# A nanobody interface with Staphylococcus epidermidis class A sortase

The starting design is a nanobody that rests all three CDR loops against its target, the class A sortase of Staphylococcus epidermidis. Every complex here is modelled, and every binding outcome is predicted rather than measured.

Target sequence: MEQTYKNLNNGGLKFKPNSYVDNIKYLDSDKSKLDSNINYNFKSVKPINLLDIKDAKLDKRYVRGQIVIPSINLDLPILQGVSNNNLWFGASTMKSNQKLGEGNYALAGHTTDNSSLLFTPLHHIKYGDSIYLTDSVNIYIYKTDSIKIVSPNRGEVIRDDDNNKLLTLVTCSDVKGTNRLIIQAKFIKKEKLSQGNIGIFKL

Starting nanobody, numbered sequentially rather than by an antibody scheme: QVQLVESGGGLVQSGDSLRLSCTASGRISRPLLRGWYRQAPGKRRELVADIFSVGGTNYADSVKGRFTISRDNTKDTVYLQMNSLKPEDTAVYYCNAENLLFDLDYWGKGTQVTVSS

Predicted starting complex, target first:
């Protein structure tokens, strides 16, 4: 009769073992021509019917991190690659080889008719709100700087920015998928995960 | 501290139904995978069913069609509806919450389900 119980230390946190973490596919994953052939069209990020989710299965091999936005009560796993299956369970990385704290780290997620699920709470984010991400080693802190609604074909918003370290969050502007809500945030700092700062991830 | 509290177990007859509940005390993150496991005497603990925050579910083959897992999206409560119970379902049933990123699991104390023939 034991509540579980891992002893969390500075540098002692470990990613849950998953022996098959490298078999993911990104939406346009031809790496030899990635920048010249990337279609920045967001049409692959579609609204979904929540009733269809009942048959979906979480594939833990794609879990790479966690995103928390306290002001809007958003708390989701980060999954590697945009697929229908991954989008049903969390925020999905939109480019291969993107790294937290560098370039333009881009995540896609669904808007639903439930105000608390997936990326739906992003519709209430405000300028200056803090966004916390972790890759299980470090915490990365960003601050919301831009909130825009754009057409689905404005994919340039996820391009890396040579002069800035950005986080870009992408979802549908409504449940019909008419346009896209784009949140951009500027990188503030990176800290090693420790018992002193891990509480934001509810551990 | 997070604690998981199960309820709803008991002694029933073959063919009966039971509903188990698991409520979290303390704050449990929504990215956690929630589930029910069971352990019969002399056997290893096995997964019965699990559910993620948006309703995706898995079931052990031995309970498909008879058991239904559900989750209250506004509360930290998971349910297991167990229909058409068989003596083979006799076990201690444990509620679980599993962090998807860190090596952290939360377990309840368990609730006994006994199905007489």
């Amino acid at each position: 009769m034991e509540q579980t119980y891992k002893n969390l230390n500075n540098g002692g946190l470990k990613f849950k073992p998953n022996s098959y973490v490298d078999n993911i596919k990104y939406l346009d994953s031809d790496k030899s021509k990635l920048d010249s052939n990337i279609n920045y069209n967001f049409k692959s990020v579609k609204p979904i019917n929540l009733l269809d989710i009942k048959d979906a299965k979480l594939d833990k091999r794609y879990v790479r991190g966690q995103i928390v936005i306290p002001s809007i009560n958003l708390d989701l796993p980060i999954l590697q690659g945009v697929s229908n299956n991954n989008l049903w369970f969390g925020a999905s990385t939109m480019k291969s080889n993107q790294k937290l704290g560098e370039g333009n780290y881009a995540l896609a997620g669904h808007t639903t008719d439930n105000s608390s699920l997936l990326f739906t709470p992003l519709h209430h984010i405000k300028y200056g709100d803090s966004i916390y991400l972790t890759d299980s080693v470090n915490i990365y802190i960003y601050k919301t700087d831009s909130i825009k609604i754009v057409s689905p074909n404005r994919g340039e918003v996820i391009r890396d920015d040579d002069n800035n370290k950005l986080l870009t969050l992408v979802t549908c502007s409504d449940v019909k998928g008419t346009n896209r809500l784009i949140i951009q945030a500027k990188f503030i700092k990176k800290e090693k995960l420790s018992q002193g700062n891990i509480g934001i991830f509810k551990l | 501290q997070v604690q998981l509290v199960e309820s709803g177990g008991g002694l029933v007859q073959s063919g009966d139904s039971l509903r188990l509940s698991c409520t979290a005390s303390g704050r449990i993150s929504r990215p956690l995978l929630r589930g029910w496991y069971r352990q019969a005497p002399g056997k290893r603990r096995e997964l019965v069913a699990d559910i993620f925050s948006v309703g995706g579910t898995n079931y052990a083959d031995s309970v498909k069609g008879r058991f239904t897992i559900s989750r209250d999206n506004t509360k930290d409560t998971v349910y297991l509806q167990m229909n058409s119970l068989k003596p083979e379902d006799t076990a201690v049933y444990y509620c679980n919450a599993e962090n998807l990123l860190f090596d952290l699991d939360y377990w309840g104390k368990g609730t006994q389900v006994t199905v007489s023939s």

In CDR1, Pro31 lies against target Asp75, Leu76 and Pro77. CDR2 sets Phe52 and Val54 beside target Phe89. CDR3 lays Leu100, Leu101 and Phe102 across a largely nonpolar surface, with salt bridges from Glu98 to target Lys60 and from Asp103 to target Lys6.

Each variant edits the incumbent, the best nanobody so far. Edits carry forward only when a variant becomes the incumbent.

## CDR3 and the interface margins

Leu100→Ser replaces a side chain resting on target Leu58, Lys60 and Pro77. The model says this greatly weakens the interface. No reliable pose emerges, probably because serine is too small and polar to cover that patch.

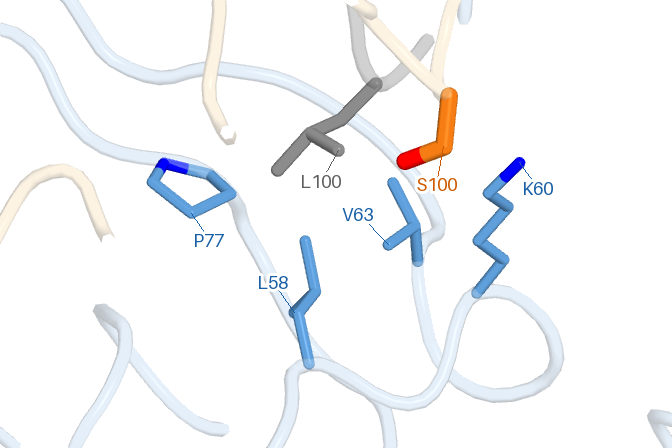
Leu100→Ser near target Leu58, Lys60, Val63 and Pro77, with the old side chain gray, the new one orange and target residues blue. Each close-up shows one of several predicted models, with close polar atoms joined by dashes; only those that persist from model to model count as bonds in the text.

Thr57→Gln alters a CDR2 residue that only grazes target Lys54 and Ala56. Relative to the incumbent, the predicted interaction is about as strong. Glutamine also skims the surface, suggesting a peripheral position.

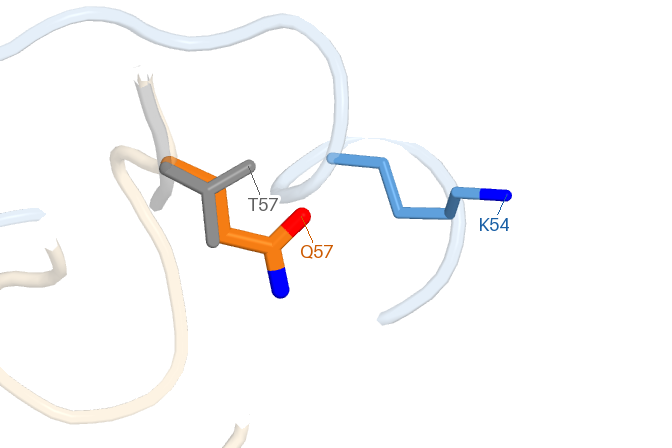
Thr57→Gln near target Lys54.

Leu33→Ser/Asn99→Asp/Leu100→Val changes Leu100 again, along with Leu33, which has no steady target contact, and Asn99, which brushes target Leu203. With these edits, we see much looser predicted binding. The pose is uncertain. Valine may lack leucine's reach, but any of the edits could be responsible.

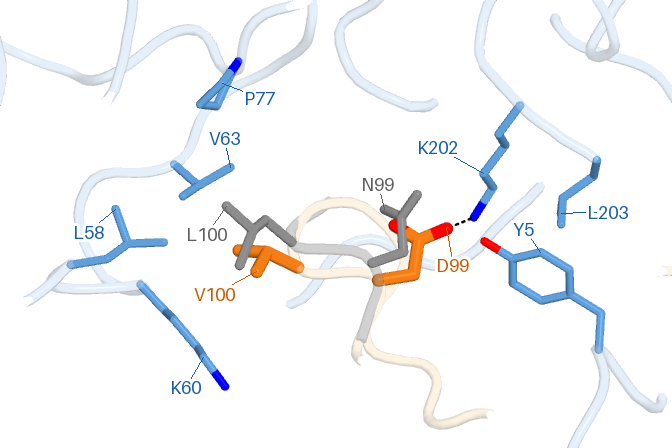
Asn99→Asp/Leu100→Val near target Leu58, Lys60, Pro77 and Leu203.

Leu33→His changes that noncontacting CDR1 residue alone. The model says the interface weakens, and it finds no dependable pose. Contacts do not explain this; leucine may support the nanobody's own loops.

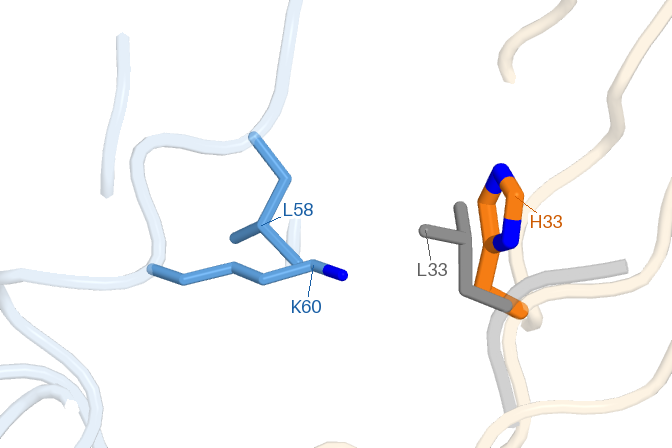
Leu33→His near target Leu58 and Lys60.

Leu33→Ile/Phe102→Val/Asp103→Asn edits the same leucine, the ring against target Ser136, Leu193, Ile198 and Leu203, and the charge paired with target Lys6. The predicted interaction is far weaker than the incumbent's. No pose is convincing, plausibly because nonpolar bulk and a salt bridge go together.

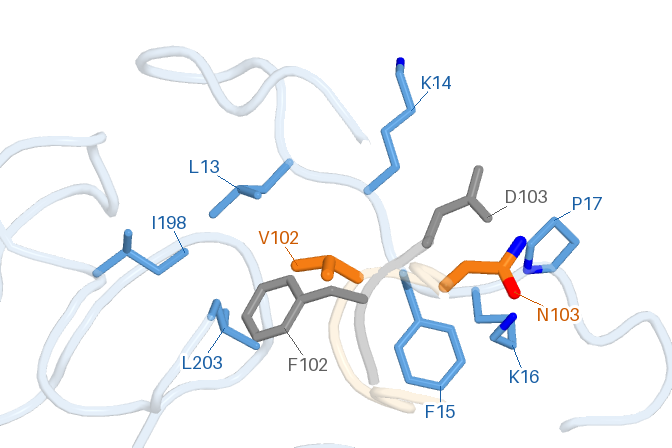
Phe102→Val/Asp103→Asn, laid onto the earlier pose, near target Phe15, Ile198 and Leu203.

## CDR1 and its neighboring loops

Pro31→Ser replaces the ring lying on target Asp75, Leu76 and Pro77. Here we see tighter predicted binding, and the variant becomes the incumbent. Serine hydrogen-bonds to the target's Asp75 side chain and the backbone of Asp75 and Leu76. This strand seems to suit a small hydrogen-bond donor, a role proline cannot fill.

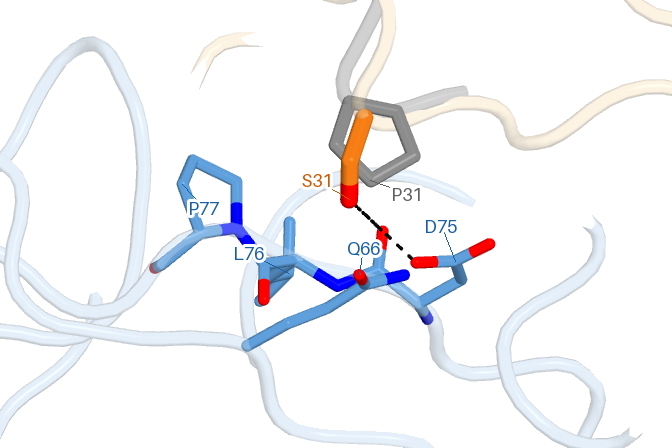
Pro31→Ser near target Gln66, Asp75, Leu76 and Pro77.

Arg30→Leu/Thr57→Ala edits an arginine whose backbone hydrogen-bonds to target Asp75 and a threonine now without steady contact. The model says interface strength is roughly unchanged. Both new residues make only glancing contact, and binder Ser31 loses its bonds to the target backbone. Neither old side chain appears essential.

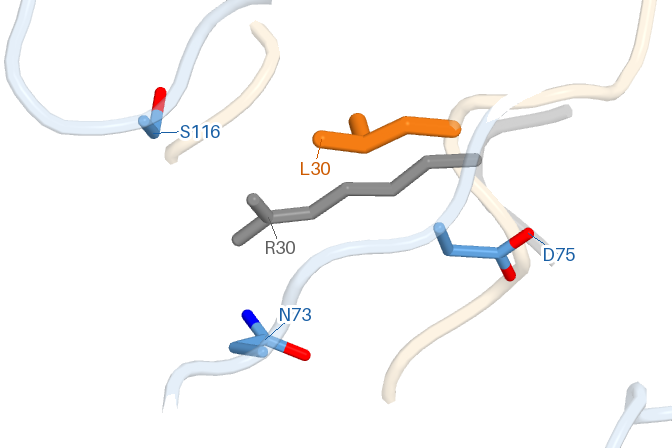
Arg30→Leu near target Asn73, Asp75 and Ser116.

Ser31→Ala/Leu101→Tyr removes the hydroxyl beside target Asp75 and enlarges a residue seated on target Gly65 and Ser136. Relative to the incumbent, the predicted interaction is much weaker. The model cannot place the binder reliably; lost hydrogen bonding and crowding by tyrosine are both possible causes.

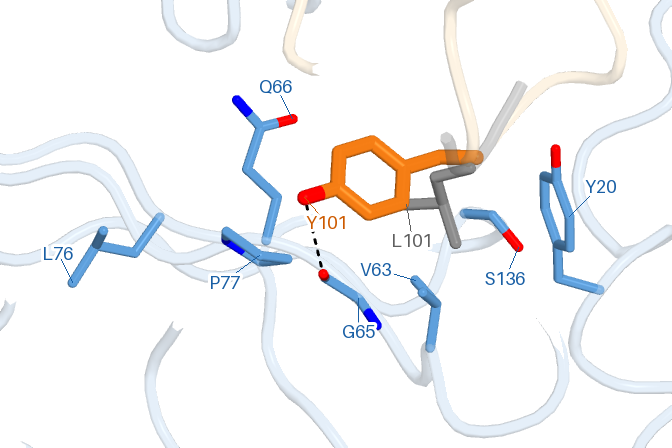
Leu101→Tyr near target Val63, Gly65 and Ser136.

Ser31→Ile/Phe102→Met replaces the same serine and the ring now touching target Leu13, Ser136, Leu193 and Leu203. With this pair, expected binding is far looser, and the pose is unresolved. Isoleucine lacks a hydroxyl, and flexible methionine may substitute poorly for a flat ring.

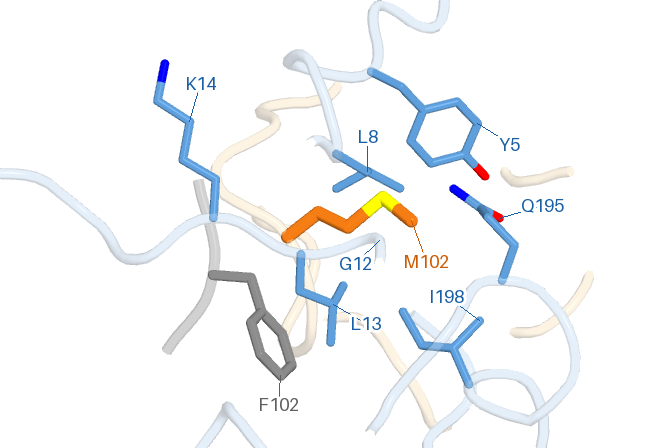
Phe102→Met, laid onto the earlier pose, near target Leu8, Leu13 and Ile198.

Ser31→Pro/Val54→Gly restores the original proline beside target Asp75 and removes a side chain touching target Trp88, Phe89, Leu117 and Leu118. The model says the interface weakens sharply, leaving no trustworthy pose. The reversion presumably gives back serine's gain, while glycine may leave the nonpolar patch uncovered.

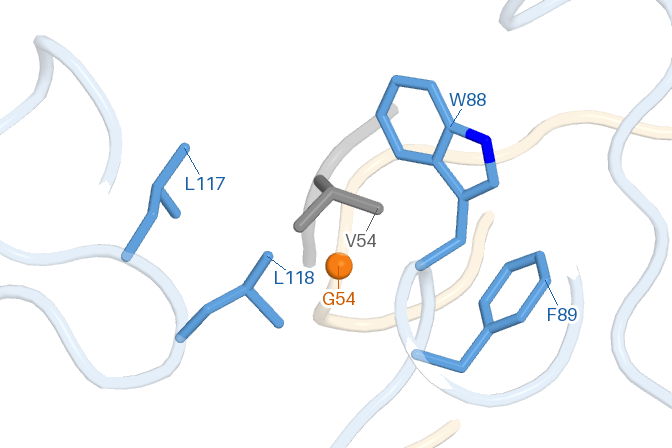
Val54→Gly, laid onto the earlier pose, near target Trp88, Phe89, Leu117 and Leu118.

Ser53→Glu/Phe102→Ser/Tyr106→Trp changes a serine grazing target Leu117, the CDR3 phenylalanine, and a tyrosine that touches target Gln3 and hydrogen-bonds to the target's Leu203 backbone. Against the incumbent, the computed interaction is far weaker, with no settled pose. Losing the Phe102 ring is a recurring suspect, though it is not isolated.

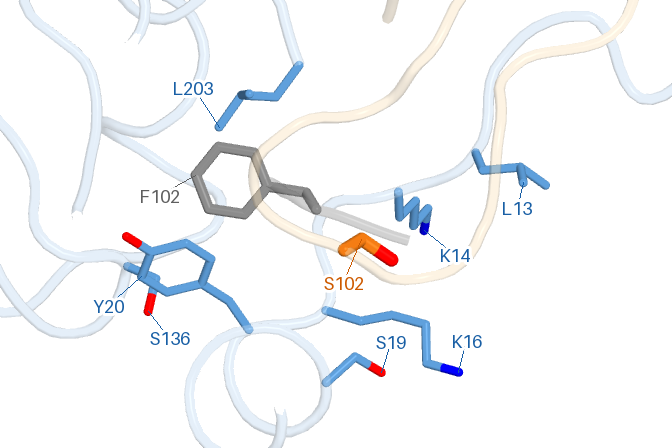
Phe102→Ser near target Leu13, Ser136 and Leu203.

Ser29→Tyr replaces a residue that hydrogen-bonds to target Gln66 and Asp75 and pairs backbones with target Lys202. With tyrosine, we see looser predicted binding. The ring merely brushes Asp75, the pose shifts, and binder Arg30 and Ser31 lose hydrogen bonds. Tyrosine is probably too bulky for this polar niche.

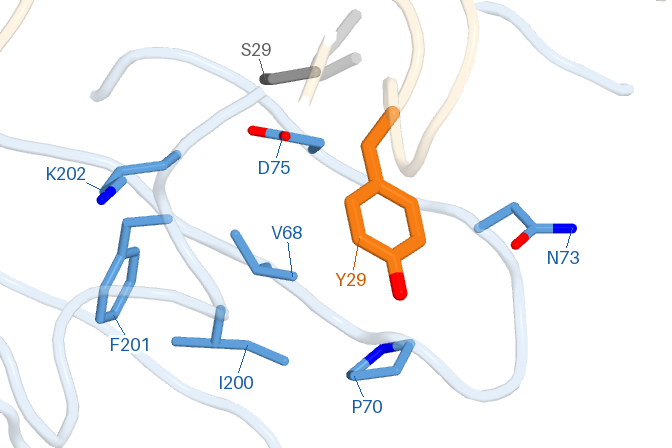
Ser29→Tyr near target Asn73, Asp75 and Lys202.

## CDR2 and the CDR1–CDR3 face

Leu32→Phe/Phe52→Tyr/Val54→Thr edits a leucine without steady contact, the ring on target Leu58, Pro77 and Phe89, and the valine on the target's Trp88 patch. The model says the interface strengthens, making this the incumbent.

Tyr52 and Thr54 hydrogen-bond to the target backbone at Phe89 and Trp88, respectively, and Phe32 reaches target Leu203, although binder Ser31 loses its bonds to target Asp75. Adding hydroxyls while preserving shape likely satisfies backbone groups and retains much of the packing, but no single edit can take the credit.

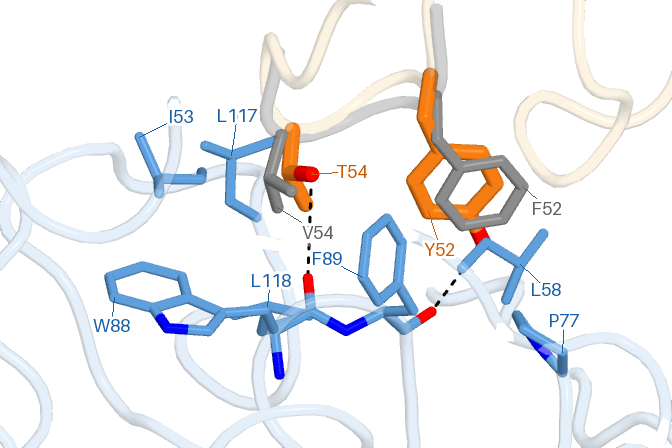
Phe52→Tyr/Val54→Thr near target Pro77, Trp88, Phe89 and Leu118.

Ser31→Gly/Leu101→Phe/Phe102→Asn changes a serine now just skimming the target's Asp75 strand, the leucine on target Val63, Gly65 and Ser136, and the ring on target Ser136, Leu193 and Leu203. Relative to the incumbent, the predicted interaction is much weaker. Phe101 keeps leucine's partners and adds target Phe15, but Asn102 loses the ring's packing and the pose shifts. An aromatic at 101 apparently does not compensate.

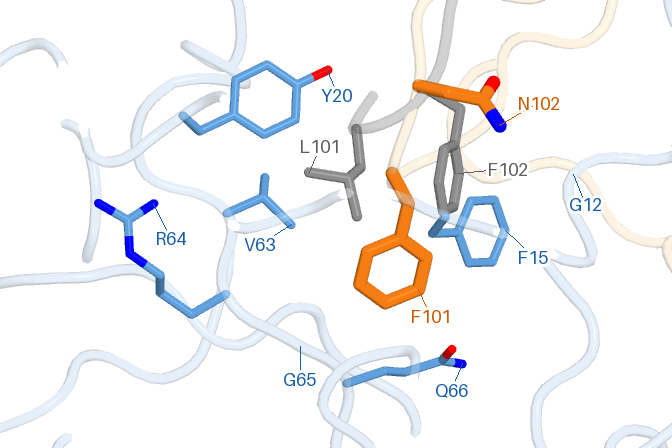
Leu101→Phe/Phe102→Asn near target Phe15, Val63 and Gly65, with the old binder laid onto the new pose.

Phe32→Tyr/Tyr52→Arg alters the ring on target Leu203 and the tyrosine that touches target Pro77 and bonds to the Phe89 backbone. With these edits, we see far looser predicted binding. Tyr32 only grazes the target. Arg52 still touches target Phe89 but leaves Pro77 and bonds to the target's Ala56 backbone instead. Both sites may prefer the less polar residue.

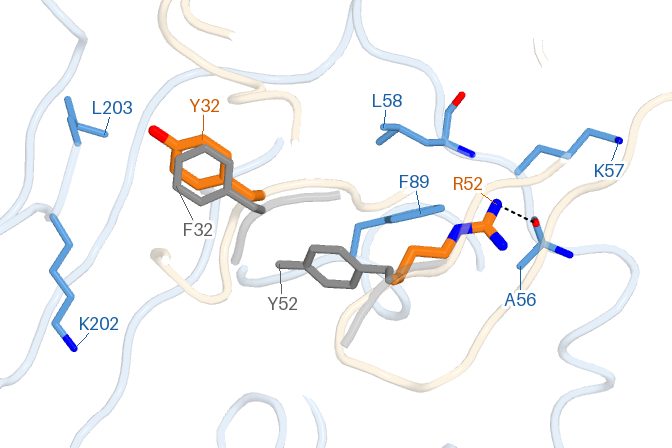
Phe32→Tyr/Tyr52→Arg near target Ala56, Phe89 and Leu203, with the old binder laid onto the new pose.

## Around target Ser116, Leu203 and Asp75

Arg30→Leu/Leu104→Ala replaces an arginine lightly touching target Asn73, Asp75 and Ser116, and a leucine resting on target Leu203. The model says the interface strengthens, and this variant becomes the incumbent.

Leu30 settles against target Ser116, while Ala104 hardly reaches Leu203. Target Lys16 gains packing from binder Glu98 and a backbone hydrogen bond with binder Leu101, although binder Ser29 and Phe32 lose contacts. Since Arg30→Leu was part of a neutral pair earlier, the smaller residue at 104 may be letting CDR3 reseat, but the edits are not separated.

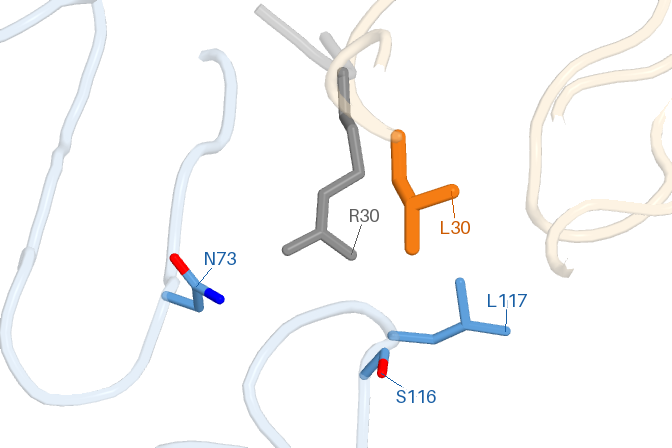
Arg30→Leu near target Asn73, Ser116 and Leu117.

Asn99→Ser shortens a residue in faint contact with target Lys16, Gln66 and Leu203. Relative to the incumbent, the predicted interaction is far weaker. Serine brushes only Leu203, and target Lys16 loses its packing with binder Glu98 and its salt bridge with binder Asp105. Asparagine may hold CDR3 in the shape that presents those acids.

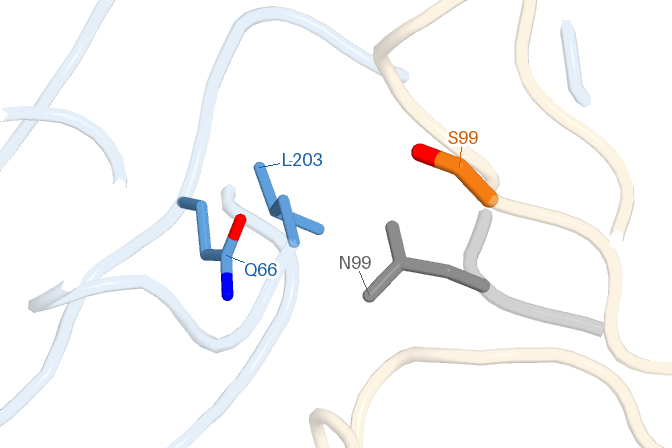
Asn99→Ser near target Gln66 and Leu203.

Ser31→Leu/Gly55→His/Leu100→Val edits the serine against target Asp75, a glycine grazing target Ile53, and the leucine on target Leu58, Val63 and Pro77. With these edits, expected binding is much looser. The pose shifts, Leu31 and His55 find no steady partners, Val100 touches target Lys60 and Val63, and binder Tyr52 loses target Phe89. Added bulk at 31 or 55 and shorter reach at 100 could each contribute.

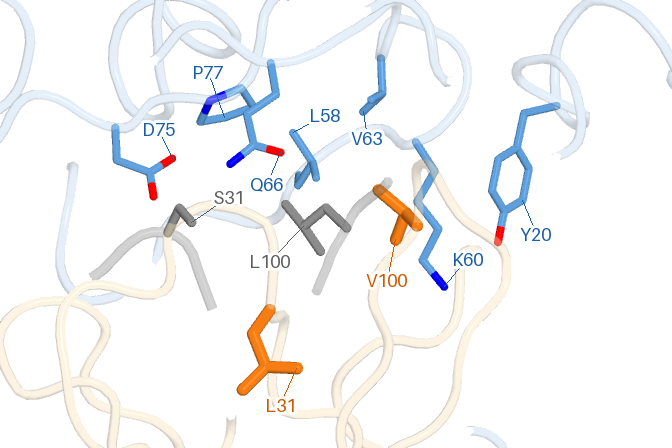
Ser31→Leu/Leu100→Val near target Leu58, Val63, Asp75 and Pro77.

## The whole interface

The best design carries Arg30→Leu/Pro31→Ser/Leu32→Phe/Phe52→Tyr/Val54→Thr/Leu104→Ala. Its interface is confidently modelled, and its predicted binding is far better than the starting design's.

Final sequence: QVQLVESGGGLVQSGDSLRLSCTASGRISLSFLRGWYRQAPGKRRELVADIYSTGGTNYADSVKGRFTISRDNTKDTVYLQMNSLKPEDTAVYYCNAENLLFDADYWGKGTQVTVSS

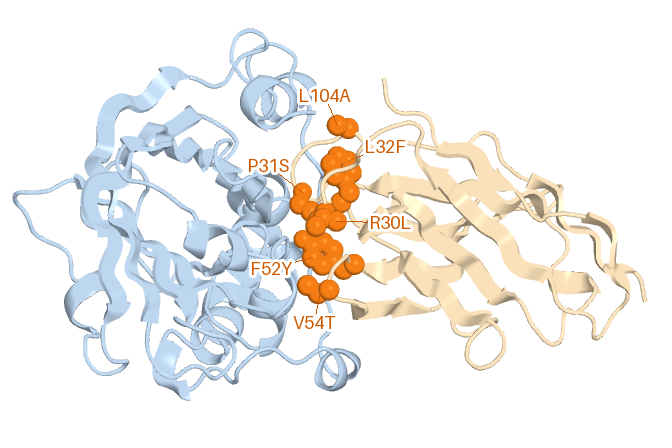
The final complex, with the target pale blue, the binder pale orange and side chains that differ from the start as orange spheres.

The predictions favor a hydrophobic CDR3 tip: Leu100 on target Leu58, Val63 and Pro77; Leu101 on target Phe15, Val63 and Gly65; and Phe102 among target Phe15, Ile198, Phe201 and Leu203. Around it, the binder's acidic Glu98 and Asp105 pair with target Lys16, and Glu98 also with target Lys60. Asparagine is preferred to serine at 99, and alanine suffices at 104.

In CDR2, they favor Tyr52 and Thr54, which combine packing with hydrogen bonds to the target backbone at Phe89 and Trp88. In CDR1, they favor small polar residues at 29 and 31, beside target Asp75.

They disfavor shrinking Leu100, adding bulk at 29 and placing histidine at 33. On evidence from combined edits only, they also disfavor replacing Phe102, aromatics at 101, large nonpolar residues at 31 and arginine at 52. Sparse contact does not make a position safe to edit: binder position 57 tolerates change, whereas 33 and 99 are sensitive.